# A nanobody against an anti-sigma factor antagonist

The starting design was a 115-residue nanobody that sat against the β-strands and neighboring loops of its target, an anti-sigma factor antagonist. Every structure and binding outcome described here came from computation, not measurement.

Target sequence, possibly one domain of the protein: MAEQPAPREQLTATVTVHATVAHLHLSGELDMDTVPDVEAAVRTAFLGHPRIIIIEASALSFCDCAGLGALLRASRRITDTGGVFHLENPSPRLVRLAALTGTSAALGLAAPLSPPRQEPRVDAPAIGAGR

Starting nanobody: QVQLQESGGGLVQAGGSLRLSCAVSGITISKNSIYWYRQAPGKQRELVAIIFRNGNRYYADSAKGRFTISRDNTKNTVYLQMDNLKPEDTAVYYCNAYRGGDQYWGQGTQVTVSS

Backbone model:
């Protein structure tokens, strides 16, 4: 007799706060049905007035556009207070989704660039700047 | 299995410099964020700096402009360069990492700044 598998749309969100860092460990599937669970965890994290929100996503088995939206709202909320948002260990599919939607930087996924190569400003334009 | 070990602490005069090291095993620092915290006597542990897996860096207000976090991926080691040290920087400094929802801490290294 085959048993029904556990509901596949469950999501567990564990909030750990240490100093000004709120760490949210997400496990399971993040989609329209489970977005409320993530948003409740984010509200809990904000009770501690964090400077940094970190989402640990190594156990996040699925994330669609509704789920990405929830992550972006959390990012907006912390950056609106001058804080930082970072997504740890996202699946390659989630990284690709963020890249395709232009949201990698909002999730803390963009790699740092080399220092700018701009010319010193003494009324002299950079190379090609008069163009 | 994840282990972090701090070193480089010591006694230094105000205005001096120290470089702390966090040697990491069991996880790869190019794929995981590493955190520096400190705890002064009678105070709660506080964040000092983070180096994220993508290389972005974060500094607490008390560290900005004086401390620099960096890493050497070939040695799997994270550094905290501390310049222009003040007596208020006296604390035990800890490095920290997360893996799979669990936290891992080093045993700490004492930094003492005398006037």

Residues are numbered sequentially along each chain, with no antibody numbering scheme.

The nanobody's CDR2 supplied much of the contact: Phe52 rested on target Ile54 and His86, Tyr58 covered target Ile52 and Val84, and Asn54 hydrogen-bonded to the backbone of target Gly108. Ser33 in CDR1 hydrogen-bonded to target Glu88, while Tyr98 in CDR3 lay against target His23. From the framework, Tyr37 and Trp105 met target His18, Leu47 met target Val21, and Asp61 formed a salt bridge with target Arg51.

A script chose the mutations. Each candidate was built from, and compared with, the best design so far, which we will call the incumbent.

## Y58N

Y58N, in CDR2, ranked lower than the starting design. Tyrosine had covered target Ile52 and Val84, and with asparagine the complex could not be modelled reliably. A short, polar amide was probably a poor cover for those greasy side chains.

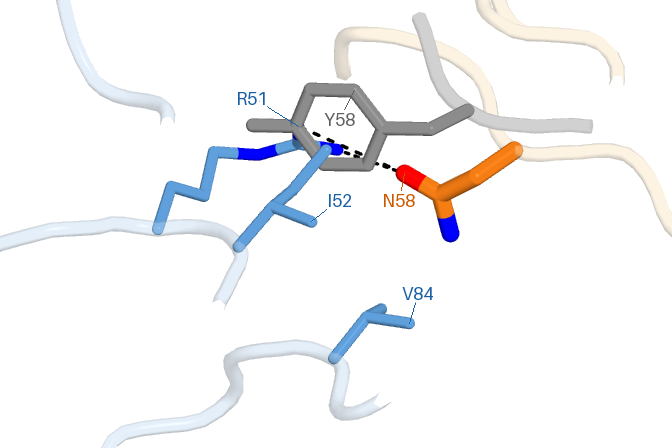
Y58N beside target Arg51, Ile52 and Val84, with the old side chain in gray, the new one in orange and target residues in blue. These views use one predicted model apiece and draw its polar contacts as dashes; a bond that most other predictions lack is treated as absent in the text.

## Y58M and G100Q

Pairing Y58M with G100Q in CDR3 was predicted to impair binding. Again no dependable pose emerged. Methionine is hydrophobic but lacks the flat ring that had lain on target Ile52 and Val84. Glutamine added bulk where glycine had only grazed target His25 and Ser58. Either could have been responsible.

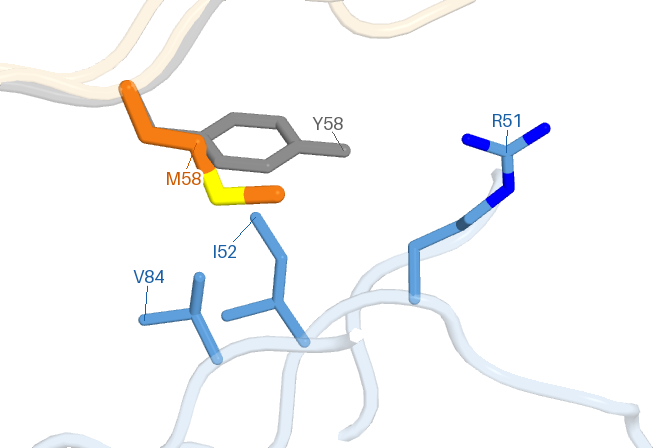
Y58M laid onto the earlier pose, near target Arg51, Ile52 and Val84.

## F52K and R53M

The calculation disfavored the CDR2 pair F52K and R53M. It left the nanobody's placement uncertain. Arg53 had merely brushed target Glu88, Asn89 and Pro90, whereas Phe52 had packed against target Ile54 and His86. Putting a charge on that patch was the likelier problem, though neither mutation was tested alone.

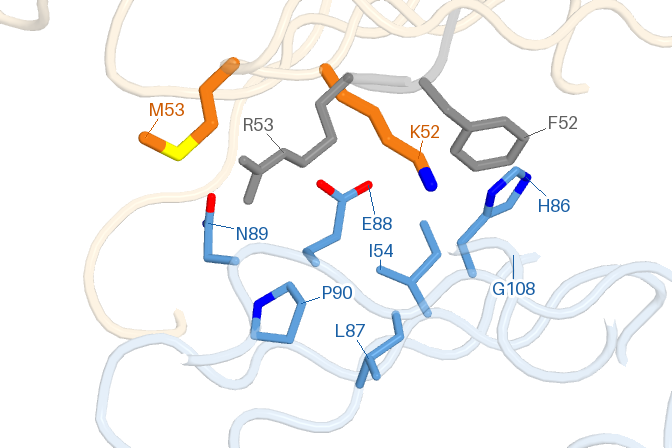
F52K and R53M near target Ile54, His86, Glu88 and Asn89.

## F52N and N54T

F52N with N54T, both in CDR2, also ranked lower. No trustworthy arrangement was found. The pair removed the ring from target Ile54 and His86, along with the amide that had bonded to target Gly108 and touched target Ala111. The starting design remained the incumbent.

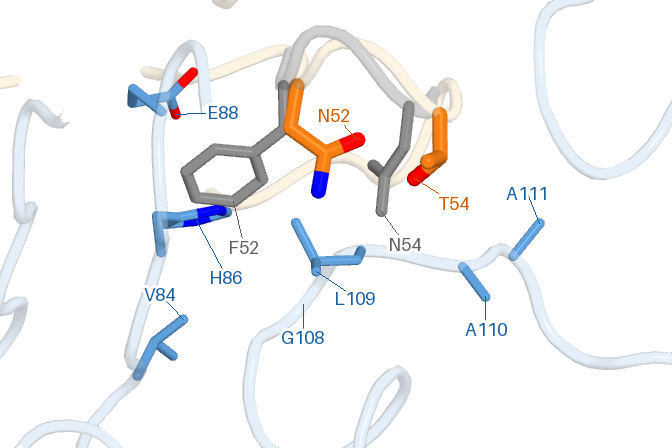
F52N and N54T near target His86, Gly108 and Ala111.

## Q103H

Q103H, in CDR3, was predicted to improve binding greatly. Glutamine had hardly reached target Thr16, but histidine settled against target His18. The pose shifted, bringing binder Tyr35 onto target His23 and binder Tyr98 onto target Glu56. Ring-to-ring packing plausibly helped seat the nanobody more closely along these strands. This candidate became the incumbent.

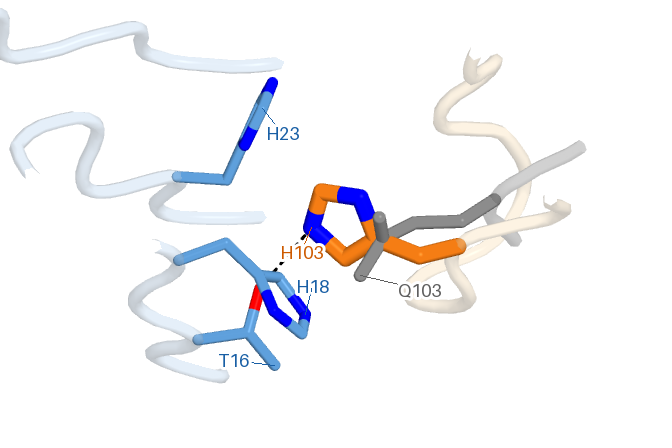
Q103H beside target Thr16, His18 and His23.

## I50Y

I50Y, in CDR2, was predicted to be strongly deleterious. Isoleucine had made only slight contact with target Ile52 and Ile54, yet the tyrosine candidate gave no convincing complex. Light contact evidently did not guarantee room for a large ring with a polar tip.

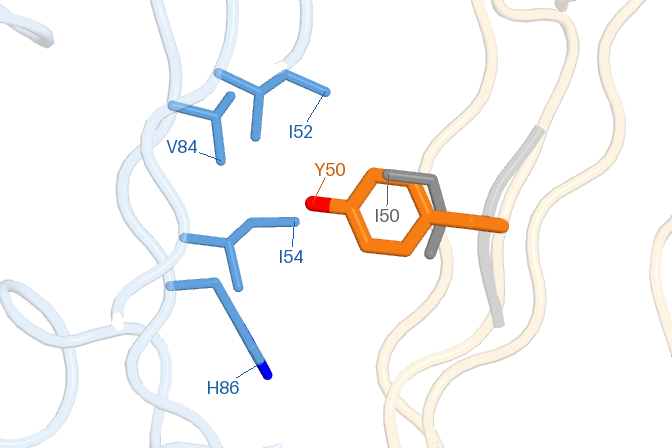
I50Y laid onto the earlier pose, near target Ile52, Ile54, Val84 and His86.

## H103Y

Back in CDR3, H103Y was predicted to be about neutral. Tyrosine kept histidine's packing on target His18, extended it to target Thr16 and hydrogen-bonded to target His23. The extra contacts brought no clear gain, suggesting that either ring could do the job. His103 stayed.

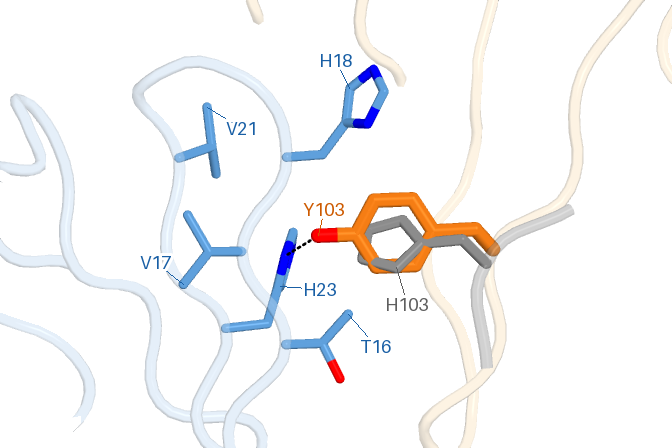
H103Y beside target Thr16, His18 and His23.

## I50Q and Y98S

The candidate combining I50Q in CDR2 with Y98S in CDR3 ranked far lower. Its position on the target was unresolved. Glutamine introduced polarity beside target Ile52 and Ile54, while serine removed the ring that had rested on target His23 and Glu56. Both were plausible costs, and they could not be separated.

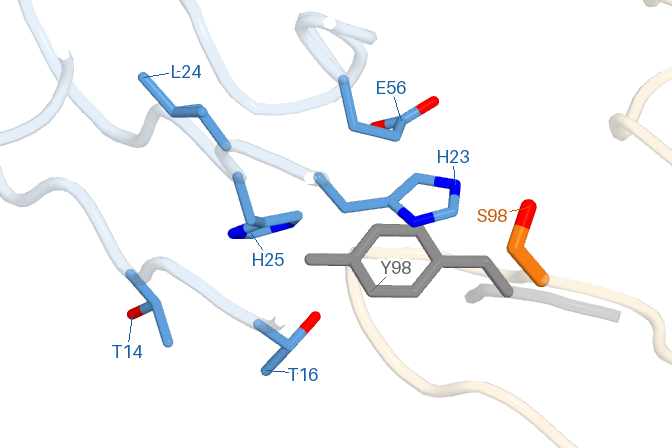
Y98S laid onto the earlier pose, near target His23, His25 and Glu56.

## I34F and N56P

I34F in CDR1 together with N56P in CDR2 was favored by the calculation. Position 34 had no lasting target contact before or after. Proline gave up asparagine's hydrogen bonds to the backbone of target Gly108 and Ala110, and as the pose shifted, binder Asn54 lost its bond to Gly108 too.

The contacts did not explain the gain. Altered internal packing or a stiffer loop might have helped, but neither mutation could be credited individually. Both passed into the new incumbent.

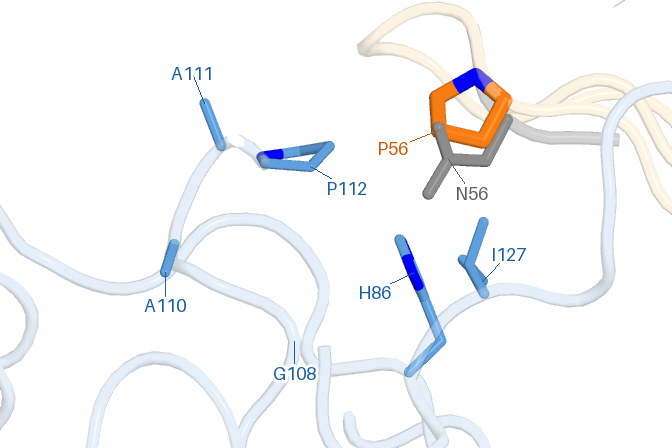
N56P near target Gly108, Ala110 and Ala111.

## Y35H

Y35H, in CDR1, was predicted to impair binding severely. Tyrosine had hydrogen-bonded to target His23 and packed on both His23 and Ile54. The smaller histidine only skimmed those residues and target Val21. In the shifted pose, binder His103 gained a hydrogen bond to His23, apparently too little to replace tyrosine's reach and fit.

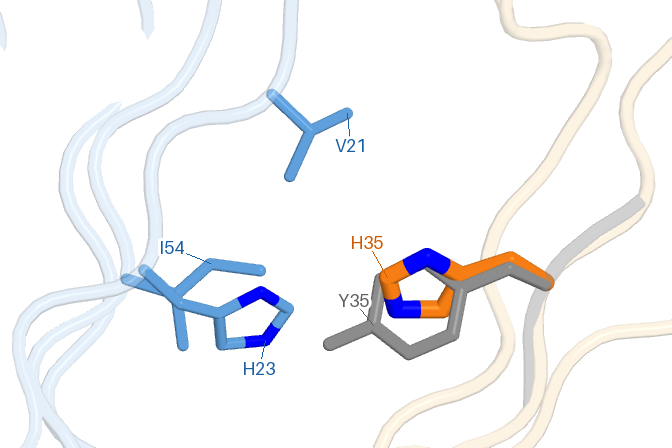
Y35H near target Val21, His23 and Ile54, with the old binder laid onto the new pose.

## G100I

In CDR3, G100I ranked below the incumbent. Glycine had grazed target His25, and isoleucine made only glancing contact with His25 and Ser58 while the pose moved. The contacts offered little explanation, although the loop may have benefited from glycine's small size or flexibility.

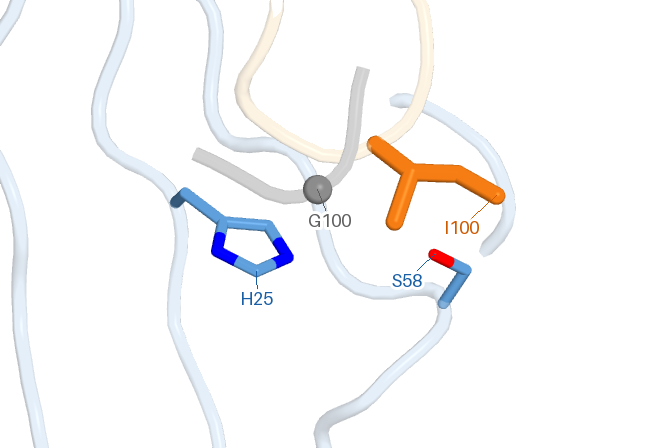
G100I beside target His25 and Ser58.

## F52E and Y59M

The CDR2 pair F52E and Y59M was strongly disfavored. The calculation could not settle on a pose. Tyr59 had made no consistent target contact, so suspicion fell mainly on exchanging the ring over target Ile54 and His86 for a carboxylate. That fitted the earlier Phe52 replacements, though each came with a second mutation.

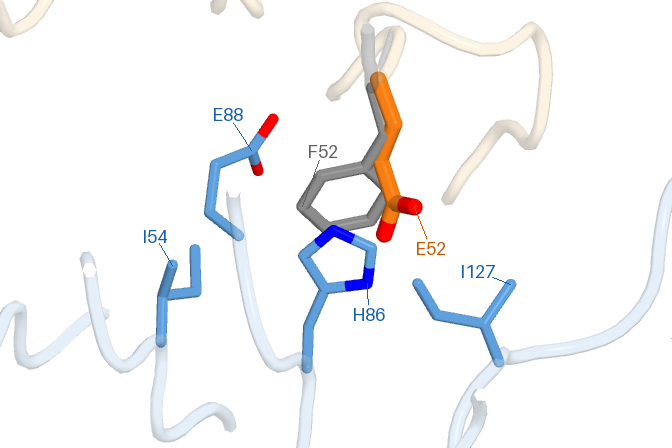
F52E laid onto the earlier pose, near target Ile54, His86 and Glu88.

## R57T

R57T, in CDR2, left the ranking essentially unchanged. Neither arginine nor threonine held a persistent contact with the target, so the charge here seemed to matter little. The incumbent kept Arg57.

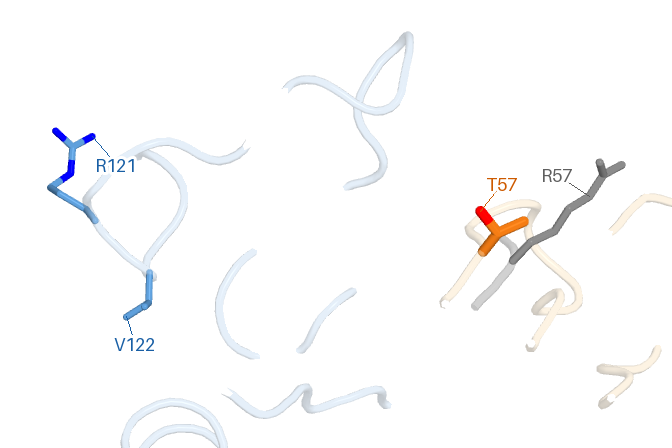
R57T with target Arg121 and Val122.

## R53D

The CDR2 charge reversal R53D was predicted to be beneficial. Arginine had hydrogen-bonded to target Asn89. Aspartate bonded to that residue's backbone and to target His86, and lay against target Glu88 despite their like charges.

The pose shifted as well. Binder Ser33 gained a backbone hydrogen bond to Glu88, binder Ile50 packed onto target Ile52, and binder Asn54 recovered its bond to target Gly108. A short hydrogen-bond acceptor apparently fitted well enough to outweigh any repulsion, and this candidate took over as incumbent.

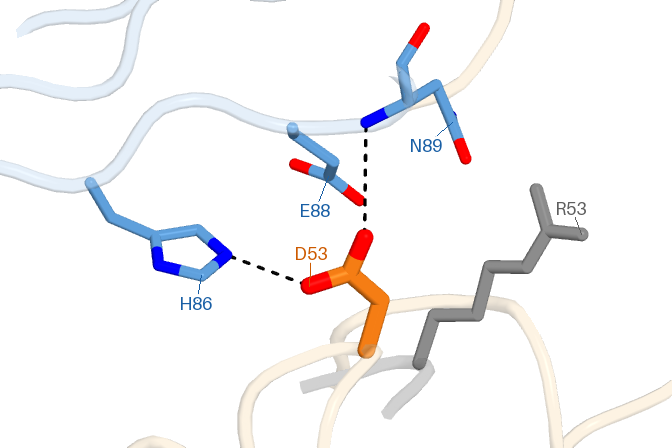
R53D beside target His86, Glu88 and Asn89.

## Y35F and G100Y

Y35F in CDR1 with G100Y in CDR3 ranked far lower. Phenylalanine preserved the packing on target His23 and Ile54 but lacked tyrosine's hydrogen bond to His23. Where glycine had skimmed target His25, Tyr100 lay against target Ser58 and Asn89.

Elsewhere, binder Phe52 gained contact with target Val84, but binder Asp53 lost its bond to Asn89 and binder Tyr98 left His25. The missing hydroxyl echoed Y35H and the added bulk echoed G100I, so both mutations may have contributed. Neither was kept.

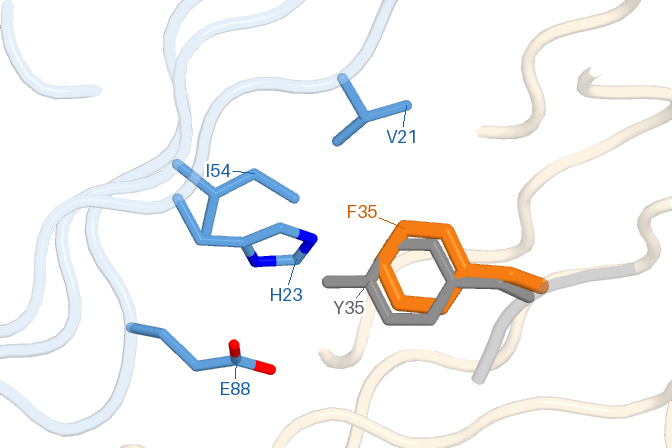
Y35F beside target Val21, His23 and Ile54.

## The resulting design

The best design carried I34F, R53D, N56P and Q103H. It ranked far higher than the start, and its interface was predicted with confidence.

Final nanobody: QVQLQESGGGLVQAGGSLRLSCAVSGITISKNSFYWYRQAPGKQRELVAIIFDNGPRYYADSAKGRFTISRDNTKNTVYLQMDNLKPEDTAVYYCNAYRGGDHYWGQGTQVTVSS

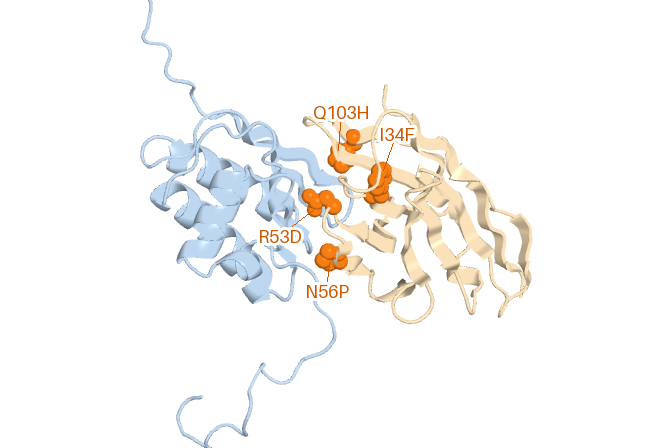
The whole final complex, with the target in pale blue, the binder in pale orange and side chains differing from the start as orange spheres.

## What the predictions favored

The predictions favored aromatic cover across the target's strands: binder Phe52 on target Ile54 and His86, Tyr58 on target Ile52 and Val84, and Tyr98 on target His23, His25 and Glu56. Binder position 35 did best with tyrosine, which both packed on and hydrogen-bonded to target His23. Position 103 suited a ring against target His18, with histidine and tyrosine about equal.

Around that surface, the calculation favored a short acceptor, aspartate, at binder position 53, facing target His86 and Asn89. Phe34 and Pro56 were supported only as a pair. The Ser33 bond to target Glu88, the Asp61 salt bridge to target Arg51 and the framework packing persisted but were never tested by mutation.

The changes to avoid were trading the interface rings for small, polar or charged side chains, enlarging Gly100, and putting a bulky or polar residue in place of Ile50. The evidence at binder positions 52 and 98 came only from paired mutations, as did the case against polarity at 50, so those preferences were less certain.